# Substitutions in a minibinder against a DUF4878 domain-containing protein

The target was a DUF4878 domain-containing protein from unclassified Bacteroidota.

Target sequence: MFCNVSFAQEANDVINQFFKTYEGKGYEAGVDYLLSTNKKMQSDSMQTANIKNLFKASVSEAGNYSGNELIKKEEVSASLIKYTYLLKYENDPINVILILYKAKDKWSAYNINCYKYINEEARNQPRSMPNMLRQSLRR

Starting binder: NEEEKEEREEMMKIIKQMQDILRLMYEELQDMELEIILELSEADEEDKEELEEELEMVREMMQILLQMFTILFEMHEELKKMQ

Predicted starting complex, target first:
């Protein structure tokens, strides 16, 4: 047995190891841990770089880190869960989205996002485009 | 060269604003992908083809937004080096 991924029997185990790694070794190491749970994603060097750049763009001017806090847990199904965490930085509140998936008996990172909080008016402008696209696809 | 410095700082600010918009759009697409995945799990066979086409399009849009974000990120890093 080589790492905590071998023992990730629950989604929370992946989350806990991510934050342990993030807080001990930084965001690149935390992302590397998440990628280790998803062989397809790990092997895609462009996607890997893009994910790390999302974090770097969010945290590089955020100041000192003081912790994390669960904002929301959305169970799409028993095997697909979206977690929204607040990263508490001195200068910025930062949202981390962790989508985890259990295909058989292990949880893996399915998708990841990271961004700074913005107000509702700025948030509403980009939200109309995806909804309008979905409607144009006639669903 | 204060004029050139002010122009770089203004451009960097605009790039950051564009990055923020792209990341929010990406989250909206993430939510849409999850909704379509759930709909597929509950769909009758006659509805699955349309949902699978929608899912593919959402995934393609997500890939494009990540590529656009990376381009803007690299532009910002290049301008930052000129500081």
């Amino acid at each position: 047995m080589f790492c905590n991924v071998s023992f990730a029997q629950e989604a929370n185990d992946v989350i806990n190891q991510f934050f342990k790694t993030y807080e001990g070794k930084g965001y690149e190491a935390g992302v590397d841990y998440l990628l280790s749970t998803n062989k397809k994603m790990q092997s895609d060097s462009m996607q890997t770089a893009n994910i790390k750049n999302l974090f770097k763009a969010s945290v590089s001017e955020a100041g000192n880190y003081s912790g994390n806090e669960l904002i929301k847990k959305e169970e799409v199904s028993a095997s697909l869960i979206k977690y929204t965490y607040l990263l508490k930085y001195e200068n910025d509140p930062i949202n981390v989205i962790l989508i985890l998936y259990k295909a058989k008996d292990k949880w893996s990172a399915y998708n990841i996002n990271c961004y700074k909080y913005i107000n509702e008016e700025a948030r509403n402008q980009p939200r109309s485009m995806p909804n309008m696209l979905r409607q144009s696809l006639r669903r | 060269n204060e004029e050139e410095k002010e122009e770089r700082e203004e451009m960097m600010k605009i790039i950051k604003q564009m990055q923020d918009i792209l990341r929010l759009m990406y989250e909206e697409l993430q939510d849409m992908e999850l909704e379509i995945i759930l709909e597929l799990s509950e769909a009758d066979e006659e509805d699955k083809e349309e949902l699978e086409e929608e899912l593919e399009m959402v995934r393609e849009m997500m890939q494009i937004l990540l590529q656009m974000f990376t381009i803007l990120f690299e532009m910002h890093e290049e301008l930052k080096k000129m500081q």

Nothing was tested at the bench, so all structures and binding effects are model predictions.

## Contacts with the target's helices

The first mutant was p.Glu28Lys/p.Glu39Gln, both in binder helix 1. Glu28 had rested on target Pro130, and Glu39 had formed a salt bridge with target Arg134. Against the starting design, the initial reference, the predicted outcome was a loss. Lys28 only grazed target Arg123 and Pro126, and Gln39 had no lasting partner. Making the binder more positive probably suited this arginine-rich stretch poorly.

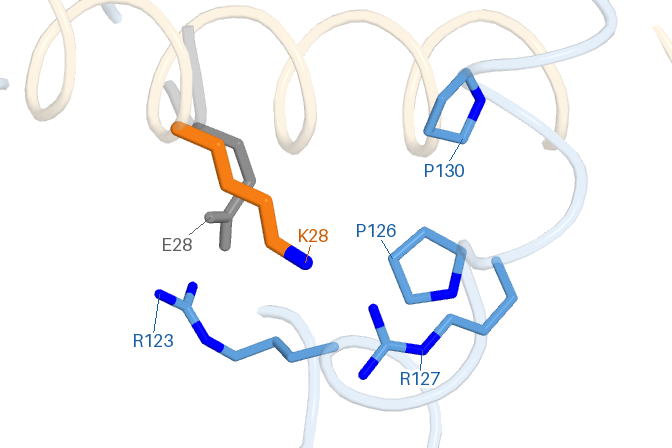
The binder's p.Glu28Lys near target Arg123, Pro126, Arg127 and Pro130, with the old side chain gray, the new one orange and target residues blue. Only one of the repeated predictions is pictured each time, with dashes for its possible hydrogen bonds; some don't hold up in repeat predictions, and the text doesn't count them.

In p.Gln19Glu/p.Phe73Ile, binder Gln19 had lacked a stable contact, while Phe73 in helix 2 had covered target Asn53, Lys56 and Ala57. Predicted binding worsened. Glu19 brushed target Ala57, and Ile73 kept only Asn53. A shorter, branched side chain may not span that helix as a ring does, though Glu19 could also have contributed.

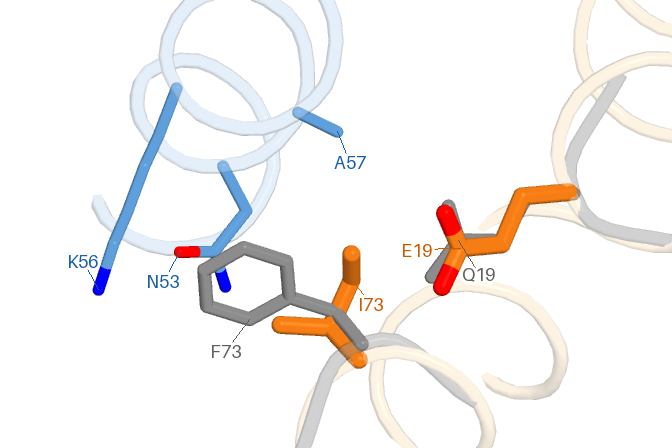
The binder's p.Gln19Glu/p.Phe73Ile beside target Asn53, Lys56 and Ala57.

## Helix 1 against the target's strands

Next came p.Gln30Tyr/p.Gln67Asn. Binder Gln30 had lain against target Ile99 and hydrogen-bonded to Asn113, whereas Gln67 in helix 2 had just reached target Met46. The predicted result was a large loss relative to the reference. The complex could not be modelled reliably. A rigid ring crowding the strands was plausible, but the substitutions were not separated.

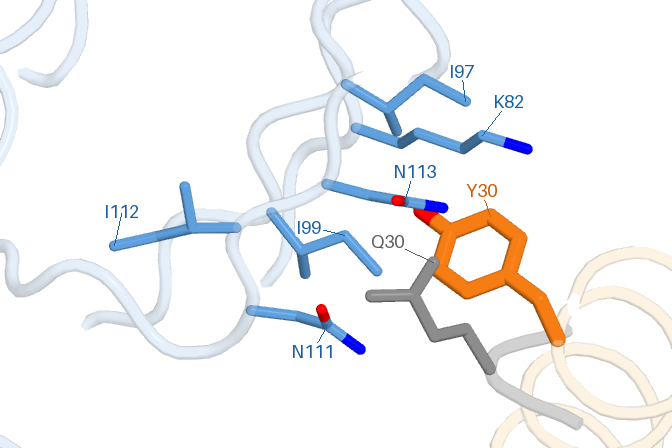
The binder's p.Gln30Tyr among target Lys82, Ile97, Ile99, Asn111, Ile112 and Asn113.

With p.Asp31Tyr, the binder gave up an aspartate that had paired with target Lys82. This mutant showed far poorer predicted binding. No dependable binding arrangement emerged. Tyrosine both removes the charge and adds bulk, and either could have mattered.

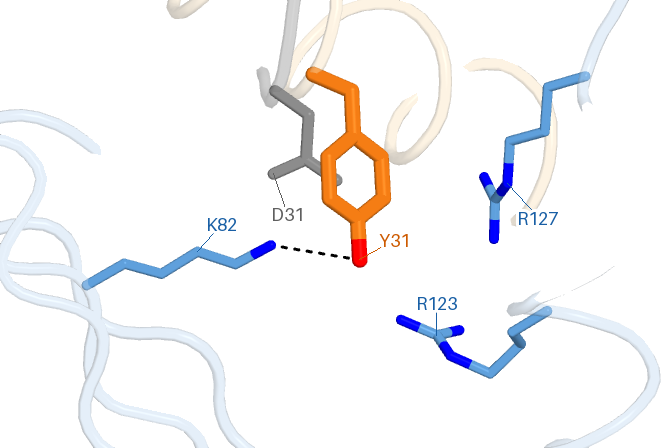
The binder's p.Asp31Tyr near target Lys82, Arg123 and Arg127.

## Helix 2 and the middle of helix 1

The mutant p.Met57Glu/p.Thr70Ser changed binder helix 2, where Met57 had packed against target Leu137 and Thr70 had hydrogen-bonded to target Asn50. Predicted affinity turned out higher, and this became the reference. Glu57 hardly reached Leu137, but Ser70 hydrogen-bonded to both Asn50 and Asn53 of the target. Binder Ile21 and Met25 gained packing along the target helix at Met129 to Leu133, while binder Glu39 and Glu54 lost their bridges to target Arg134. The helices may have settled more comfortably, but neither substitution could be credited alone.

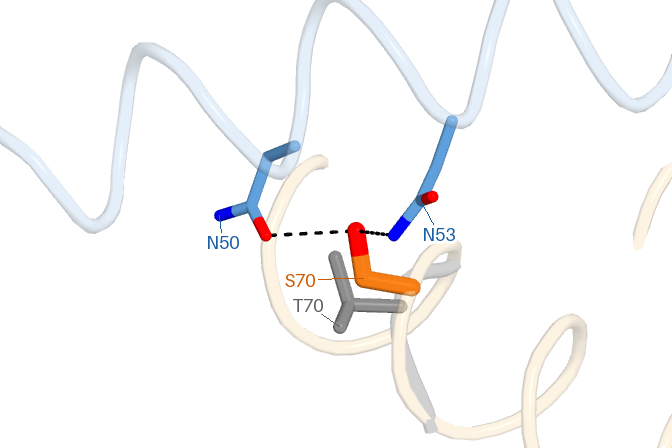
The binder's p.Thr70Ser beside target Asn50 and Asn53.

In p.Leu34Tyr/p.Phe73Asn, binder Leu34 had nestled among target Val76, Leu80, Lys82 and Ile99, and Phe73 had covered target Asn53, Lys56 and Ala57. Compared with the reference, the predicted outcome was a heavy loss. The binder's placement became uncertain. Tyrosine may have overfilled one site, or asparagine may have left the other bare.

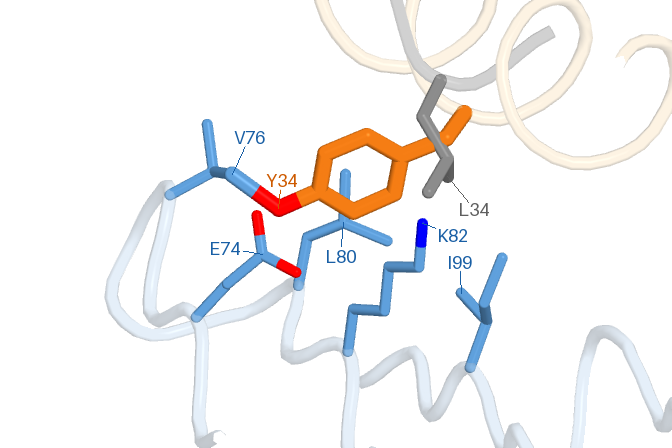
The binder's p.Leu34Tyr among target Glu74, Val76, Leu80, Lys82 and Ile99.

The single substitution p.Gln30His replaced a binder glutamine that now leaned on target Asn113. Modelled binding worsened sharply. His30 reached target Ile97, Ile99 and Asn111, but binder Leu24 lost target Ile118 and binder Leu34 lost target Val76. A stiff, polar ring probably fitted badly against the isoleucines and disturbed packing on either side.

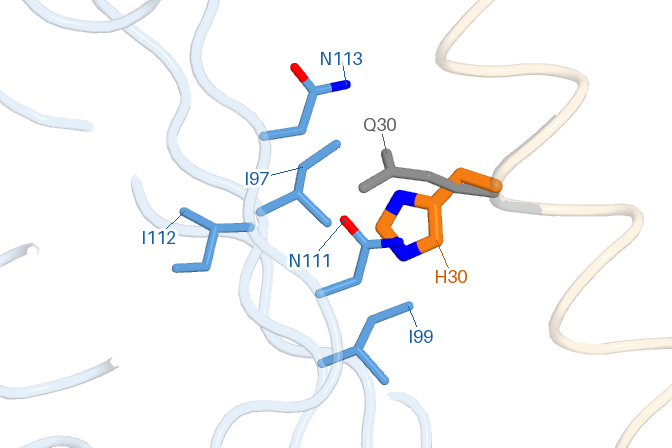
The binder's p.Gln30His facing target Ile97, Ile99, Asn111, Ile112 and Asn113.

Then p.Glu39Gln was tried alone, on a reference in which binder Glu39 paired with target Arg138. The predicted result was about parity, and the reference stayed. Gln39 held no stable contact, so this salt bridge seemed dispensable. That cast suspicion on Lys28 in the first mutant, although the background had changed.

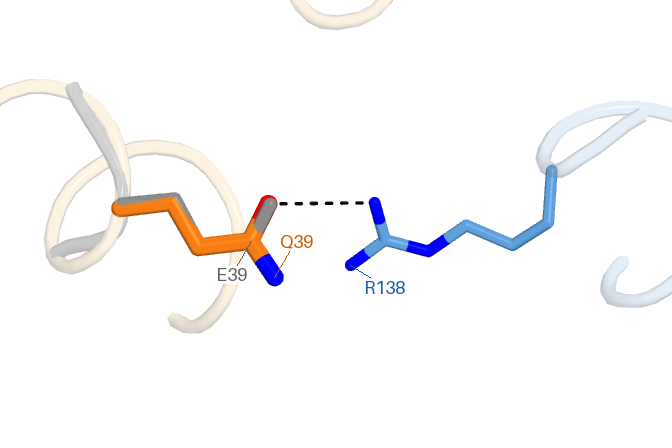
The binder's p.Glu39Gln near target Arg138.

The pair p.Glu57Met/p.Phe69Met restored methionine where binder Glu57 had grazed target Leu137, and replaced a ring lying on target Leu54 and Ala57. This mutant showed much poorer predicted binding. Met57 regained Leu137, Met69 kept only Leu54, and the binder shifted on the target. The phenylalanine may have braced helix 2, but reversing part of the earlier gain could also have cost something.

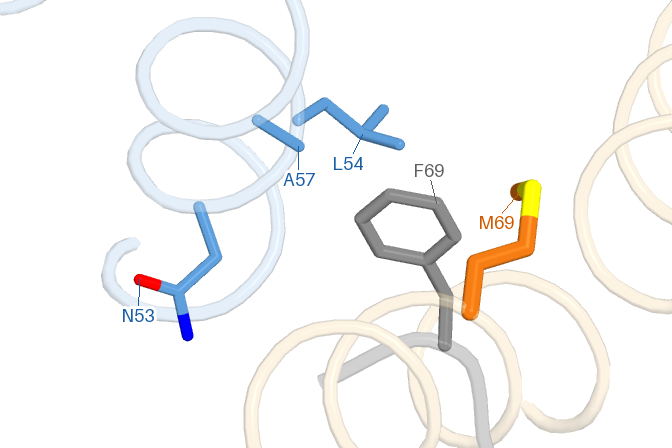
The binder's p.Phe69Met beside target Asn53, Leu54 and Ala57.

## Helix 1 along the strands and their flanks

With p.Gln30Met, the binder glutamine resting on target Asn113 was exchanged again. Predicted affinity turned out far higher, making this the reference. Met30 packed against target Ile97, Ile99, Asn111 and Asn113, and binder Tyr26 and Glu27 gained packing nearby, although helix 2 lost some. Histidine had reached the same isoleucines, so contact alone was not enough. A flexible, nonpolar chain probably conformed to them as rings could not.

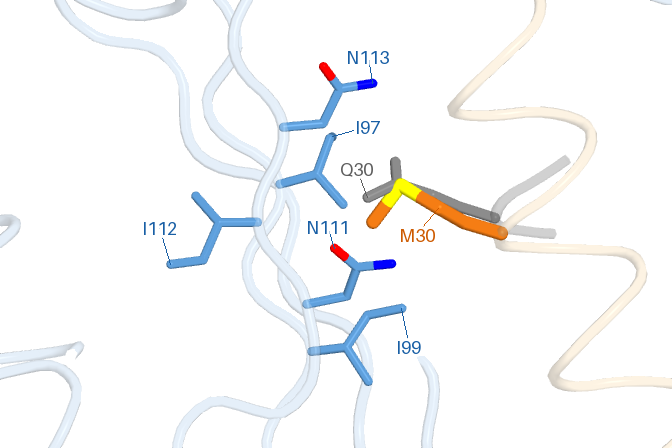
The binder's p.Gln30Met facing target Ile97, Ile99, Asn111, Ile112 and Asn113.

In p.Gln19Ser/p.Glu39Tyr, binder Gln19 had skimmed target Ala57, and Glu39 had bridged to target Arg138. The computed outcome against the reference was a large loss. Neither new residue kept a contact, and binder Lys16 and Arg23 lost hydrogen bonds to target Ala57 and Asn113, respectively. Since Gln39 had been tolerated, losing the bridge was an unlikely full explanation, and the contacts left the cause unclear.

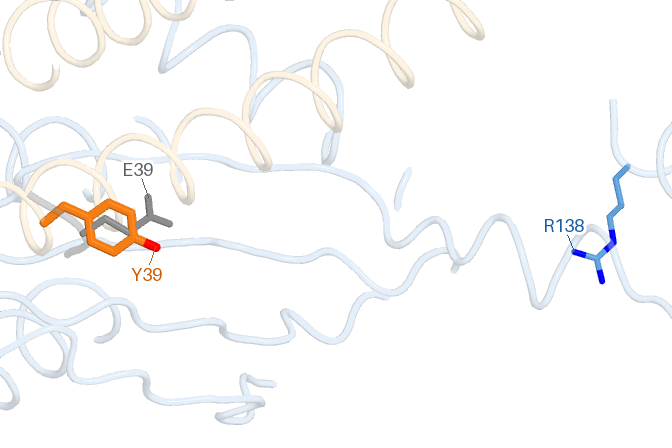
The binder's p.Glu39Tyr near target Arg138.

The substitution p.Leu24Ile altered a binder leucine that had sat on target Tyr115 and Ile118. Predicted binding worsened. Ile24 kept Ile118 and touched target Arg123 and Pro130, but left Tyr115, and neighboring binder Arg23 lost its backbone hydrogen bond with target Asn113. Branching closer to the backbone probably gave the wrong shape despite similar greasiness.

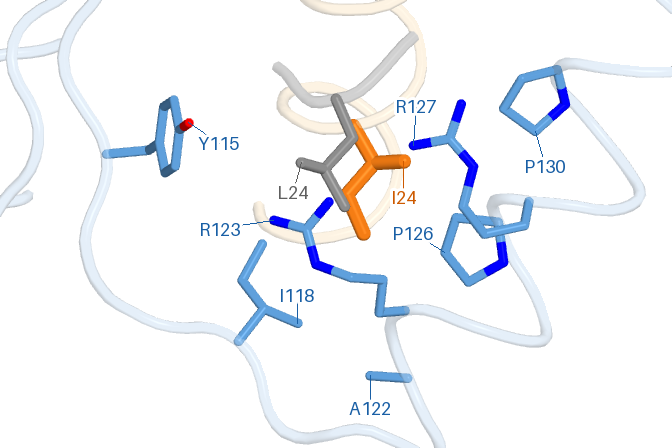
The binder's p.Leu24Ile among target Tyr115, Ile118, Ala122, Arg123, Pro126, Arg127 and Pro130.

Next, p.Asp20Asn neutralized a binder aspartate at the fringe of target Lys116. The predicted result was a loss relative to the reference. Asn20 found no steady partner. In this setting, it may have given up a loose charge attraction without gaining anything in return.

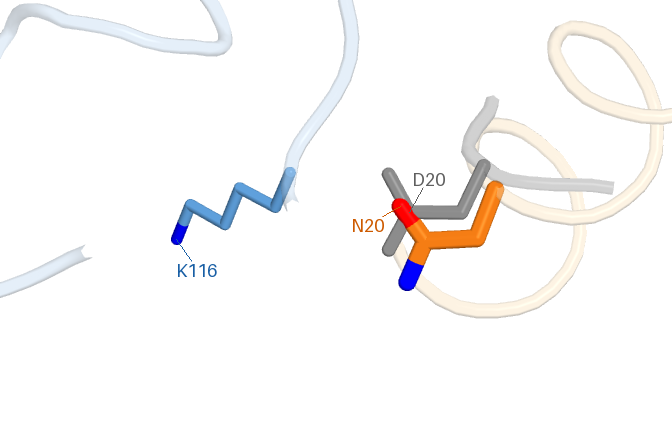
The binder's p.Asp20Asn near target Lys116.

The mutant p.Asp20Asn/p.Arg23Ala combined that change beside target Lys116 with shortening binder Arg23. The arginine had packed on target Leu54 and Tyr115 and hydrogen-bonded to Ser58 and the backbones of Leu54 and Cys114. This mutant showed better predicted binding and became the reference. Ala23 retained Tyr115 and the backbone hydrogen bond with target Asn113, while Asn20 now packed on Lys116 and bonded to its backbone. Binder Lys16 also gained a hydrogen bond to target Ser60. Adding Ala23 had turned a loss into a gain, perhaps by letting the helix sit closer, though it was never tried without Asn20.

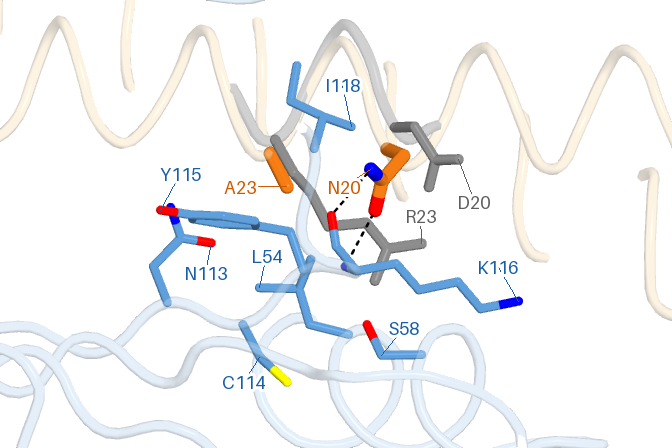
The binder's p.Asp20Asn/p.Arg23Ala near target Leu54, Ser58, Asn113, Cys114, Tyr115, Lys116 and Ile118.

## The target's C-terminal edge and strand face

In helix 2, p.Glu57Pro replaced a binder glutamate that by now had no persistent contact. Predicted affinity turned out essentially unchanged, and the reference was kept. Pro57 only brushed target Leu137. The position seemed to contribute little directly, although proline usually strains a helix.

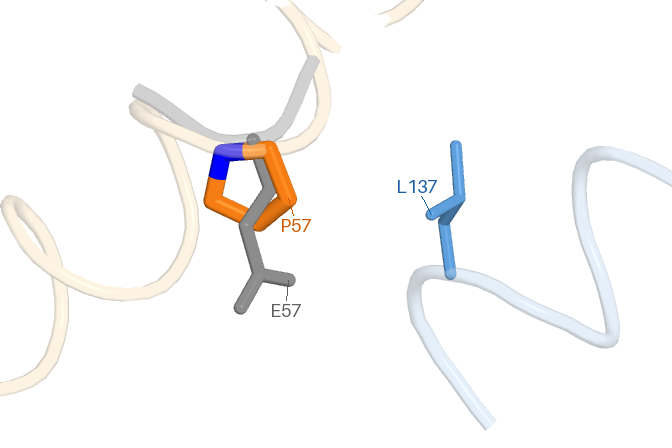
The binder's p.Glu57Pro beside target Leu137.

In p.Met30Tyr/p.Ser70Asn, binder Met30 had covered target Ile97, Ile99, Asn111 and Asn113, while Ser70 had only a faint contact left with target Asn50. The predicted outcome against the reference was a severe loss. No trustworthy complex was obtained. Asn70 could not be excluded, but every mutant with a ring at position 30 had fared badly, suggesting limited room.

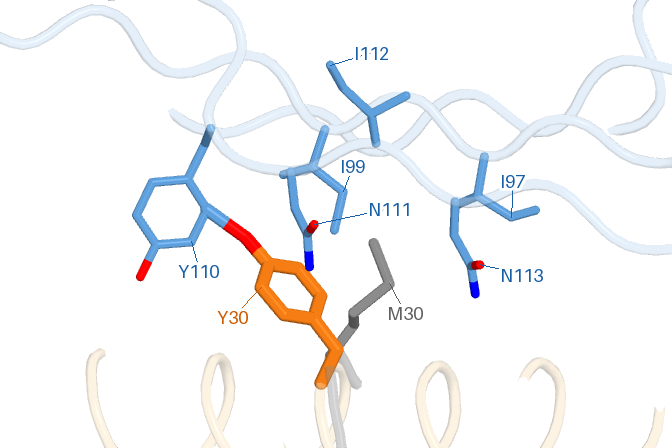
The binder's p.Met30Tyr among target Ile97, Ile99, Tyr110, Asn111, Ile112 and Asn113.

The substitution p.Glu54Asp shortened a binder helix 2 residue that had paired with target Arg138. Predicted binding roughly held, and the reference stayed. Asp54 made no lasting contact, and binder Glu35 also lost its bridge to Arg138. These peripheral ion pairs probably added little, as is common where water competes for the charges.

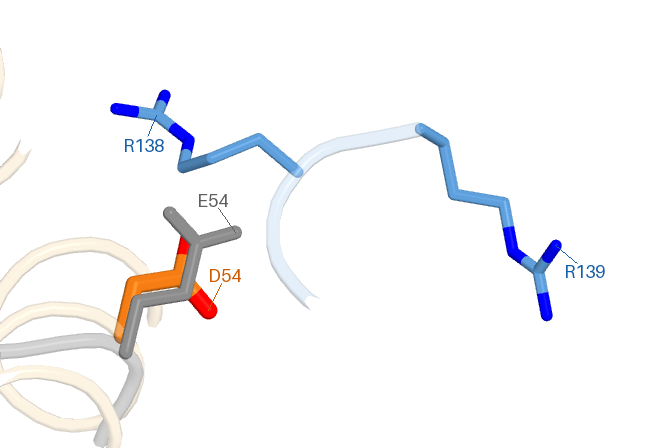
The binder's p.Glu54Asp near target Arg138 and Arg139.

With p.Leu34Ala, the binder lost the leucine seated among target Val76, Leu80, Lys82 and Ile99. The predicted result was a loss relative to the reference. Ala34 touched only Leu80, and binder Asn20 let go of target Lys116. Alanine probably underfilled a patch that tyrosine may have overfilled.

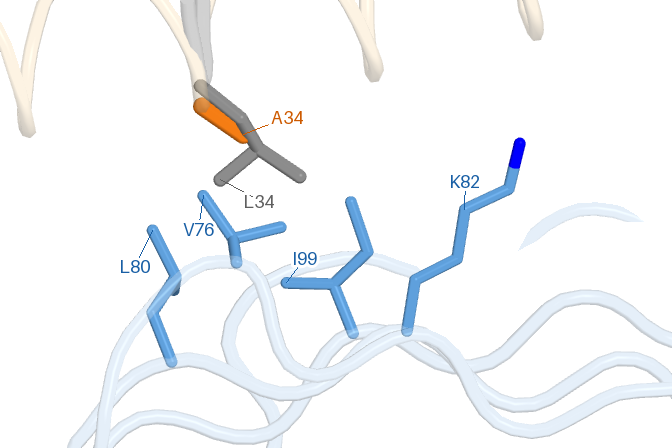
The binder's p.Leu34Ala among target Val76, Leu80, Lys82 and Ile99.

## The whole interface

The best design carried p.Asp20Asn/p.Arg23Ala/p.Gln30Met/p.Met57Glu/p.Thr70Ser. It was predicted to bind far better than the start, with a confidently modelled interface.

Final binder: NEEEKEEREEMMKIIKQMQNILALMYEELMDMELEIILELSEADEEDKEELEEELEEVREMMQILLQMFSILFEMHEELKKMQ

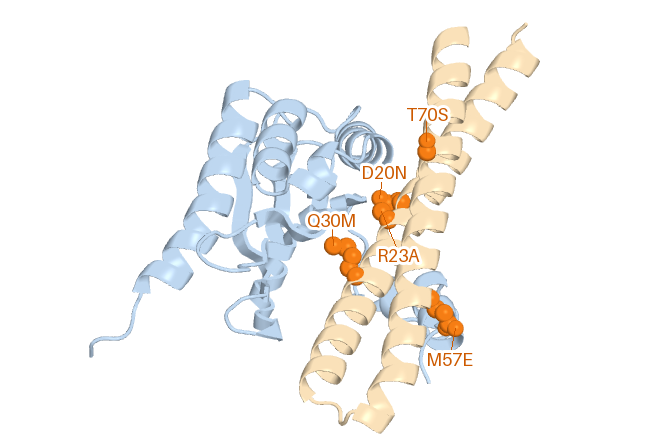
The final complex, with the target pale blue, the binder pale orange and side chains that differ from the start as orange spheres.

The predictions favored binder helix 1 lying along the target's strands, with flexible, nonpolar Met30 against target Ile97 and Ile99. They also favored binder Leu34 on the Val76/Leu80 patch, Leu24 on target Tyr115 and Ile118, and Asp31 opposite target Lys82. Small Ala23 together with Asn20 suited the region around target Lys116.

On helix 2, the predictions favored keeping Phe69 and Phe73 against the target helix bearing Asn53, and adopting Glu57 with Ser70, though that evidence came from paired substitutions. Binder positions 39 and 54 tolerated conservative changes that broke their bridges to target Arg138, and position 57 even accepted proline.

The predictions argued against rings at binder position 30, tyrosine at 31, isoleucine at 24, alanine at 34 and Asn20 alongside Arg23. Less certainly, they disfavored tyrosine at 34 and lysine at 28, near the target's arginines.